Recognizing a Loop-Rich Site on a DUF6970 Domain

A surface made mostly of loops offers a binder an awkward mixture of backbone, small polar groups and scattered hydrophobic side chains. Polar groups shed water at a cost that new hydrogen bonds must repay, while nonpolar groups need a close fit. A DUF6970 domain-containing protein from Bacteroidota poses this problem to a helical minibinder of 94 residues. All structures and binding changes here are computed, not measured, with each outcome reflecting how a model rates the variant's predicted interface.

Target sequence: MKRYIILIIGLSIVYISSCQKLNIEKGTPKCITSLIKDFDNSQNCMDSVNVKKYSFQGKIVYVFNPGICGADMTSEVVDYNCNSLGFLGGISGNTIINCEDFSHAKFESVTWEKK

Starting binder, the first lead: SLEKFLSLVDDEDIKRLLRYIYQNPGLPPSKKRLSEFIAKDIVDFFKRIKSRFKDEKERKKIKKAFEKMLKEFEKNGANPHVISAVKEIIKLLN

Round 1. L17D and R48S replace binder residues that touch target I91 from helix 2 and target S92 from helix 3, respectively. The mutations are expected to lower affinity sharply. The model cannot place this variant reliably. Burying a carboxylate against isoleucine is probably costly, though the shortened side chain at 48 may also matter.

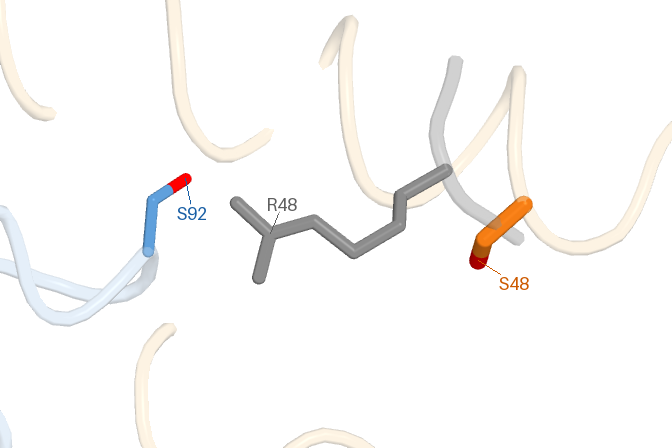
R48S near target S92, with the variant overlaid on the earlier pose; old side chains are gray, new ones orange and target residues blue. Each close-up shows one of several predicted models, with close polar atoms joined by dashes; some don't hold up in repeat predictions, and the text doesn't count them.

Round 2. L34Y, F37Y and R48I alter helix 3, where L34 and F37 share target T74 and F87, F37 also reaches target N94, and R48 meets target S92. Compared with the current lead, they produce much looser predicted binding. Y37 gains a hydrogen bond to the target G89 backbone but loses N94, Y34 loses T74, and I48 makes no lasting contact. The new bond apparently cannot offset the lost packing.

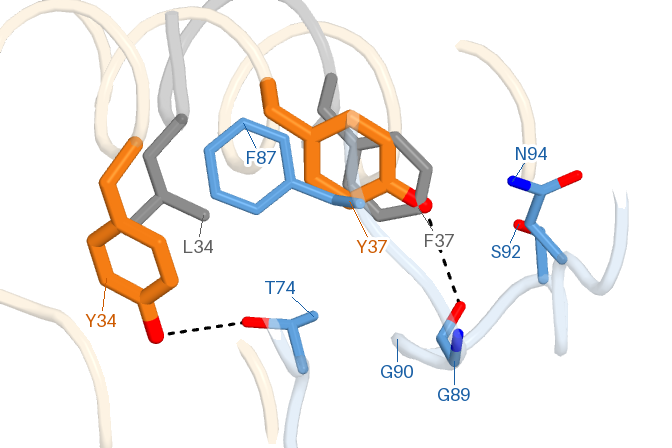
F37Y and L34Y beside target T74, F87, G89 and N94.

Round 3. Y20F removes a hydroxyl from the helix 2 ring lying against target D72, G90 and I91, while L34V shortens the leucine on target T74 and F87. In this model, the binder appears far worse at binding. F20 keeps its partners, but V34 loses T74, and binder F37 and R48 leave target N94 and S92. Packing may have loosened, despite a new salt bridge from binder R33 to target E76.

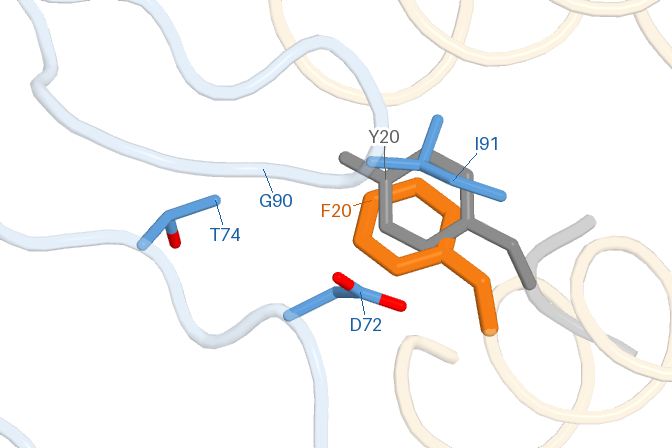
Y20F beside target D72, G90 and I91.

Round 4. G26P, in a loop, and V86I, in helix 5, change binder residues with no lasting target contact; F37Y changes the ring on target T74, F87 and N94. The binder ends up binding worse in the prediction. Y37 again loses N94, suggesting a poorly accommodated hydroxyl, although the other mutations could disturb the fold.

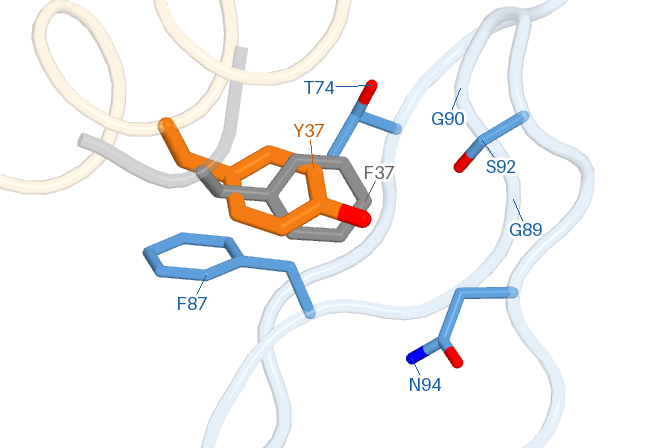
F37Y beside target T74, F87 and N94.

Round 5. L34H and F37L replace the binder's hydrophobic pair over target T74 and F87. Under this variant, the modelled interaction is strongly disfavoured. H34 hydrogen-bonds to T74 and touches target E76 and F87, but L37 retains only F87, and binder R48 leaves target S92. Leucine probably covers this strand surface less well than a broad ring.

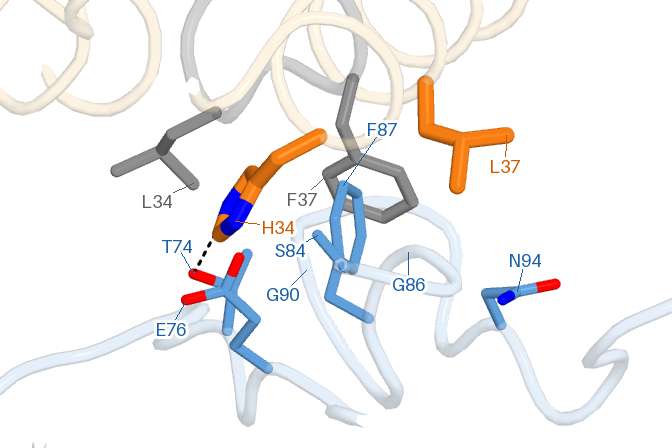
F37L and L34H beside target T74, E76, F87 and N94.

Round 6. L17I reshapes the binder's leucine on target I91, and R48E reverses the charge beside target S92. The variant loses predicted affinity. I17 still touches I91, and binder R16 gains a hydrogen bond to that residue's backbone, but E48 loses S92. Arginine's reach may be what is missing, since isoleucine at 48 also failed to keep this contact.

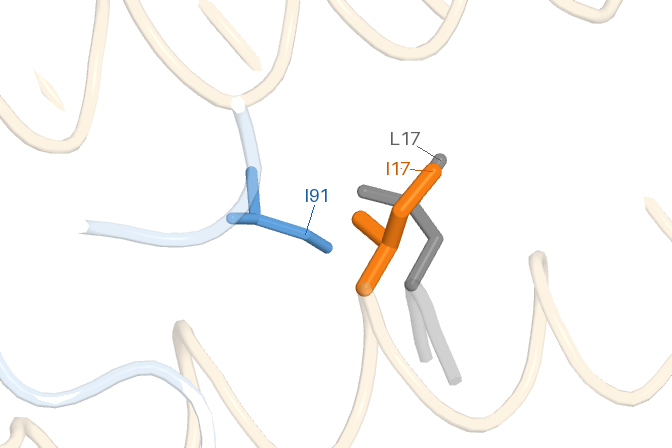
L17I beside target I91.

Round 7. Y20I, R33L and D41Q change the binder's ring on target D72, G90 and I91, its arginine on target S84 and F87, and its aspartate, which hydrogen-bonds to target I91 and S92. They are expected to lower affinity greatly. No dependable pose emerges, so the loss cannot be traced to any one mutation.

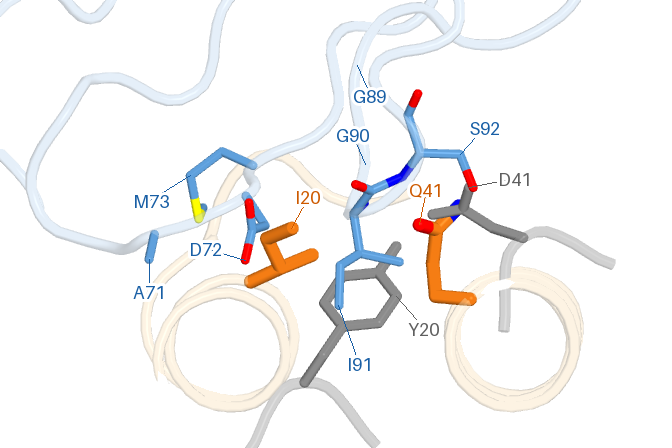
D41Q and Y20I, overlaid on the earlier pose, near target D72, G90, I91 and S92.

Round 8. Y20E and F45H replace two binder aromatics that touch target I91, with Y20 also meeting target D72 and G90. Against the current lead, they produce far looser computed binding. The binder's position becomes uncertain. Glutamate may repel D72, and both mutations make the surroundings of I91 more polar.

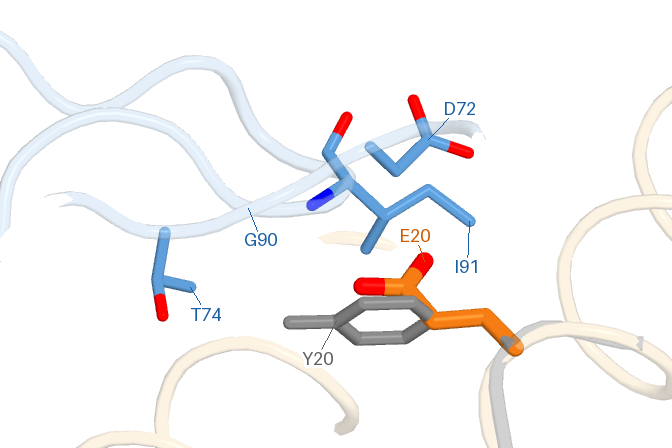
Y20E, overlaid on the earlier pose, near target D72, G90 and I91.

Round 9. F37Y returns to the binder's ring on target T74, F87 and N94, now with I38L, whose isoleucine only grazes T74. In this model, the binder appears much worse at binding. L38 remains marginal, and Y37 once more loses N94. The recurrence suggests that phenylalanine fits better, though F37Y is never tested alone.

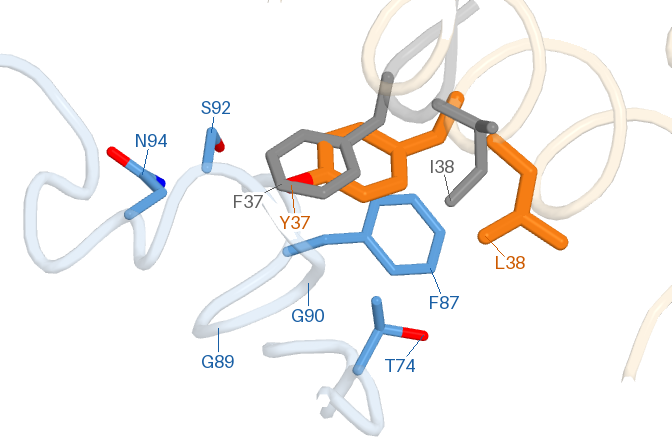
F37Y and I38L beside target T74, F87 and N94.

Round 10. R33T and D41L remove binder side chains that hydrogen-bond to the target S84 backbone and to target I91 and S92, respectively. The binder ends up with much poorer predicted binding. The model finds no trustworthy arrangement. Leucine's side chain cannot form hydrogen bonds, which plausibly leaves the target loop's polar groups unsatisfied; R33T may add to the loss.

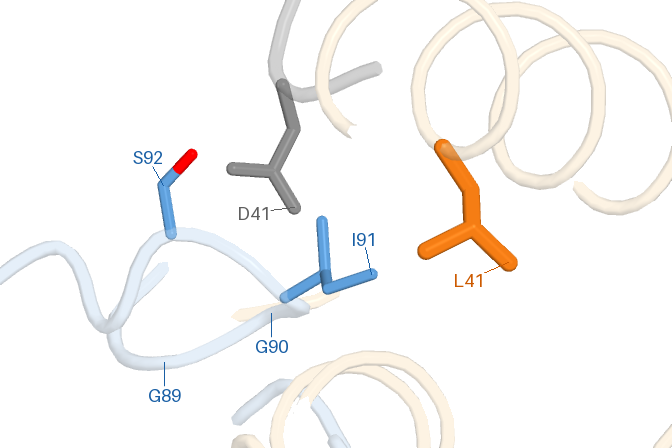
D41L, overlaid on the earlier pose, near target G90, I91 and S92.

Round 11. R16M replaces the helix 2 arginine that forms a salt bridge with target D72 and touches target I91; L34I reshapes the leucine on target T74 and F87. Under this variant, interaction is predicted to be heavily disfavoured. M16 keeps I91 but forfeits the salt bridge, a likely cost. I34 also loses T74, and binder R48 leaves target S92.

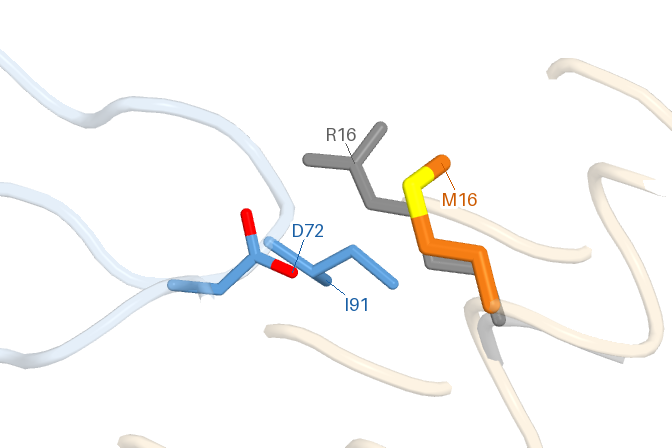
R16M beside target D72 and I91.

Round 12. R16A truncates the same binder arginine on target D72 and I91, and I38V trims the residue skimming target T74. The variant loses much of its computed affinity. Neither new side chain holds a contact, the binder shifts, and its R48 again leaves target S92. As with methionine, the missing charge at 16 is a plausible cause.

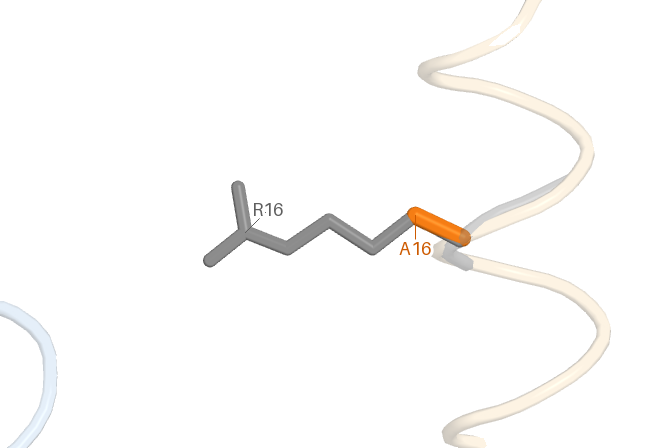
R16A, with the old binder overlaid on the new pose and no target residue near enough to draw.

Round 13. Y20H changes the binder's ring on target D72, G90 and I91, and F45M changes its other ring on I91. They are expected to reduce affinity substantially. The pose moves: H20 and M45 both touch I91, but H20 loses D72 and G90. Smaller side chains may brace the loop poorly, even though binder D41 and R48 add contacts. The starting design remains the current lead.

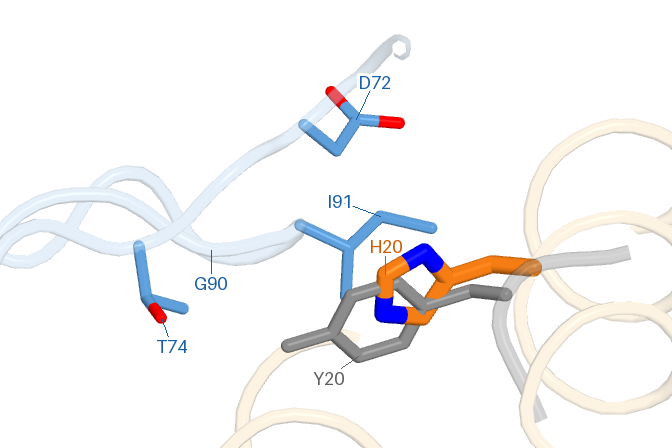
Y20H near target D72, G90 and I91.

Round 14. Q23R in helix 2 and S35A in helix 3 alter binder residues without lasting target contacts. Compared with the current lead, they produce tighter predicted binding. R23 hydrogen-bonds to the backbone of target A71 and D72, as suits a long donor near an acidic loop. A35 makes no contact but may stabilize its helix. Both mutations are carried forward in a new lead.

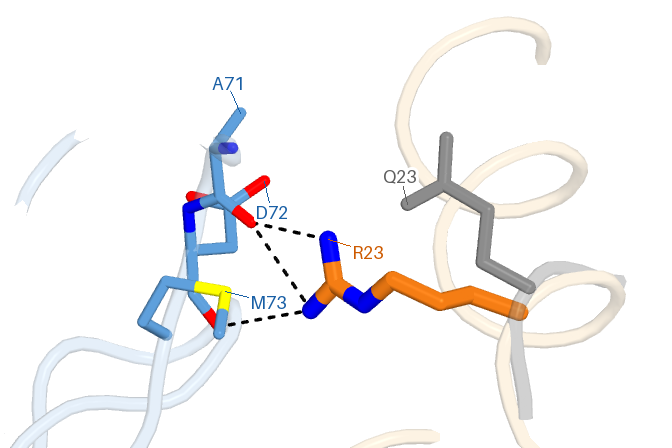
Q23R beside target A71, D72 and M73.

Round 15. D44N neutralizes a helix 3 residue that brushes target S92, while P80K changes a helix 5 residue with no lasting contact. In this model, the binder appears no better or worse at binding. N44 remains peripheral and K80 finds no partner, consistent with an essentially unchanged interface. Neither is retained.

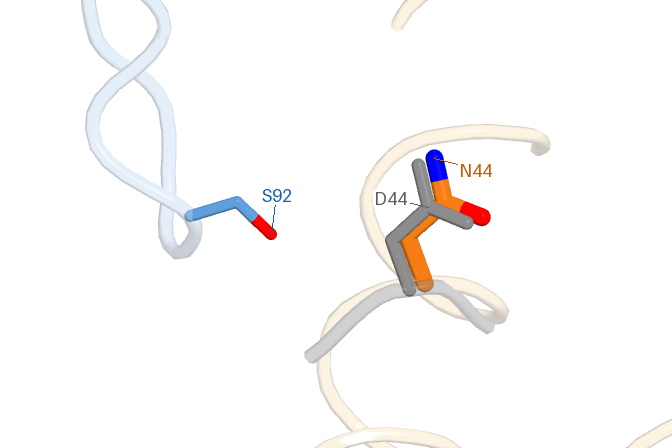
D44N near target S92.

Round 16. D44I alters the same binder residue at the edge of target S92, alongside P25R in helix 2 and K61R in helix 4, neither at a contacting position. The binder ends up binding better in the prediction. I44 now rests against S92, as does binder D41, while the new arginines make no lasting contact. Nonpolar cover may shelter D41's hydrogen bonds, though the arginines could help indirectly. All three mutations join the current lead.

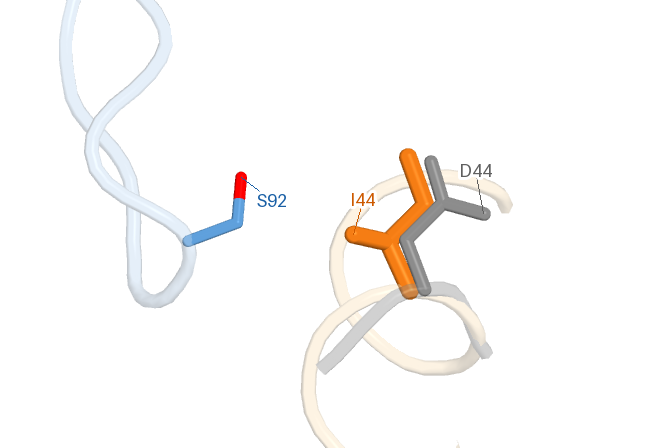
D44I beside target S92.

Round 17. I38H replaces the binder residue grazing target T74, and D41Q lengthens the one hydrogen-bonded to target I91 and S92. Under this variant, the modelled interaction is essentially unaffected. H38 settles against T74, and Q41 bonds to the backbone of target S92 and G93. Binder F37 and F45 add contacts, while R33 leaves target F87. One polar network seems to substitute for another, and the current lead stands.

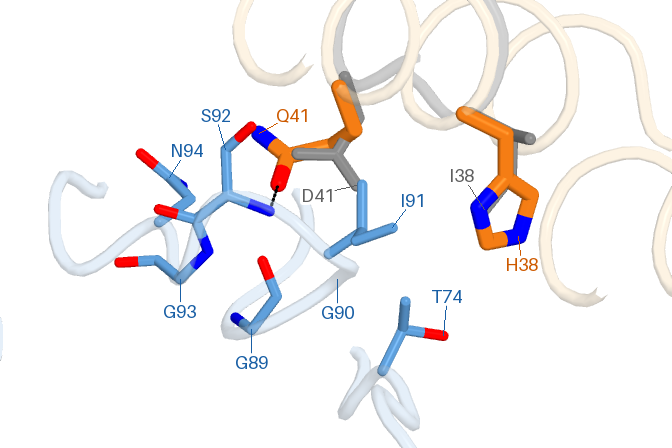
D41Q and I38H beside target T74, I91, S92 and G93.

The best design overall comes from round 16 and carries Q23R, P25R, S35A, D44I and K61R. Its interface is confidently modelled, and its predicted binding is far better than that of the starting design.

Final binder: SLEKFLSLVDDEDIKRLLRYIYRNRGLPPSKKRLAEFIAKDIVIFFKRIKSRFKDEKERKRIKKAFEKMLKEFEKNGANPHVISAVKEIIKLLN

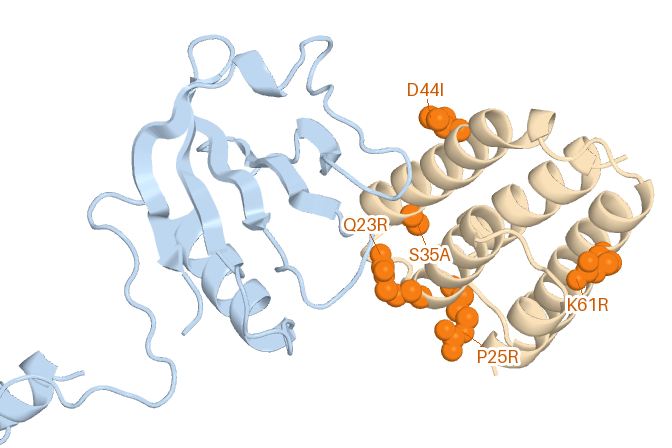
The final complex, with the target pale blue, the binder pale orange and side chains changed from the start as orange spheres.

Because mutations always came in groups, the preferences at individual positions are inferences. On binder helix 2, the predictions favor arginines at 16 and 23, pairing with the charge of target D72 and the backbone of A71 and D72. Target I91 wants a hydrophobic enclosure, supplied by binder L17, Y20 and F45. On helix 3, binder R33, L34 and F37 cover target F87, with the phenylalanine extending to T74 and N94. The target loop around S92 calls for a hydrogen-bonding side chain at binder position 41, aspartate or, alongside H38, glutamine, supported by nonpolar I44 and the long R48.

The predictions argue against acids at binder positions 17, 20 and 48, losing the charge at 16, and leucine at 41. They also discourage replacing L34, adding a hydroxyl to F37, or shrinking the aromatics. The favored route keeps this core intact and adds contacts at its edges.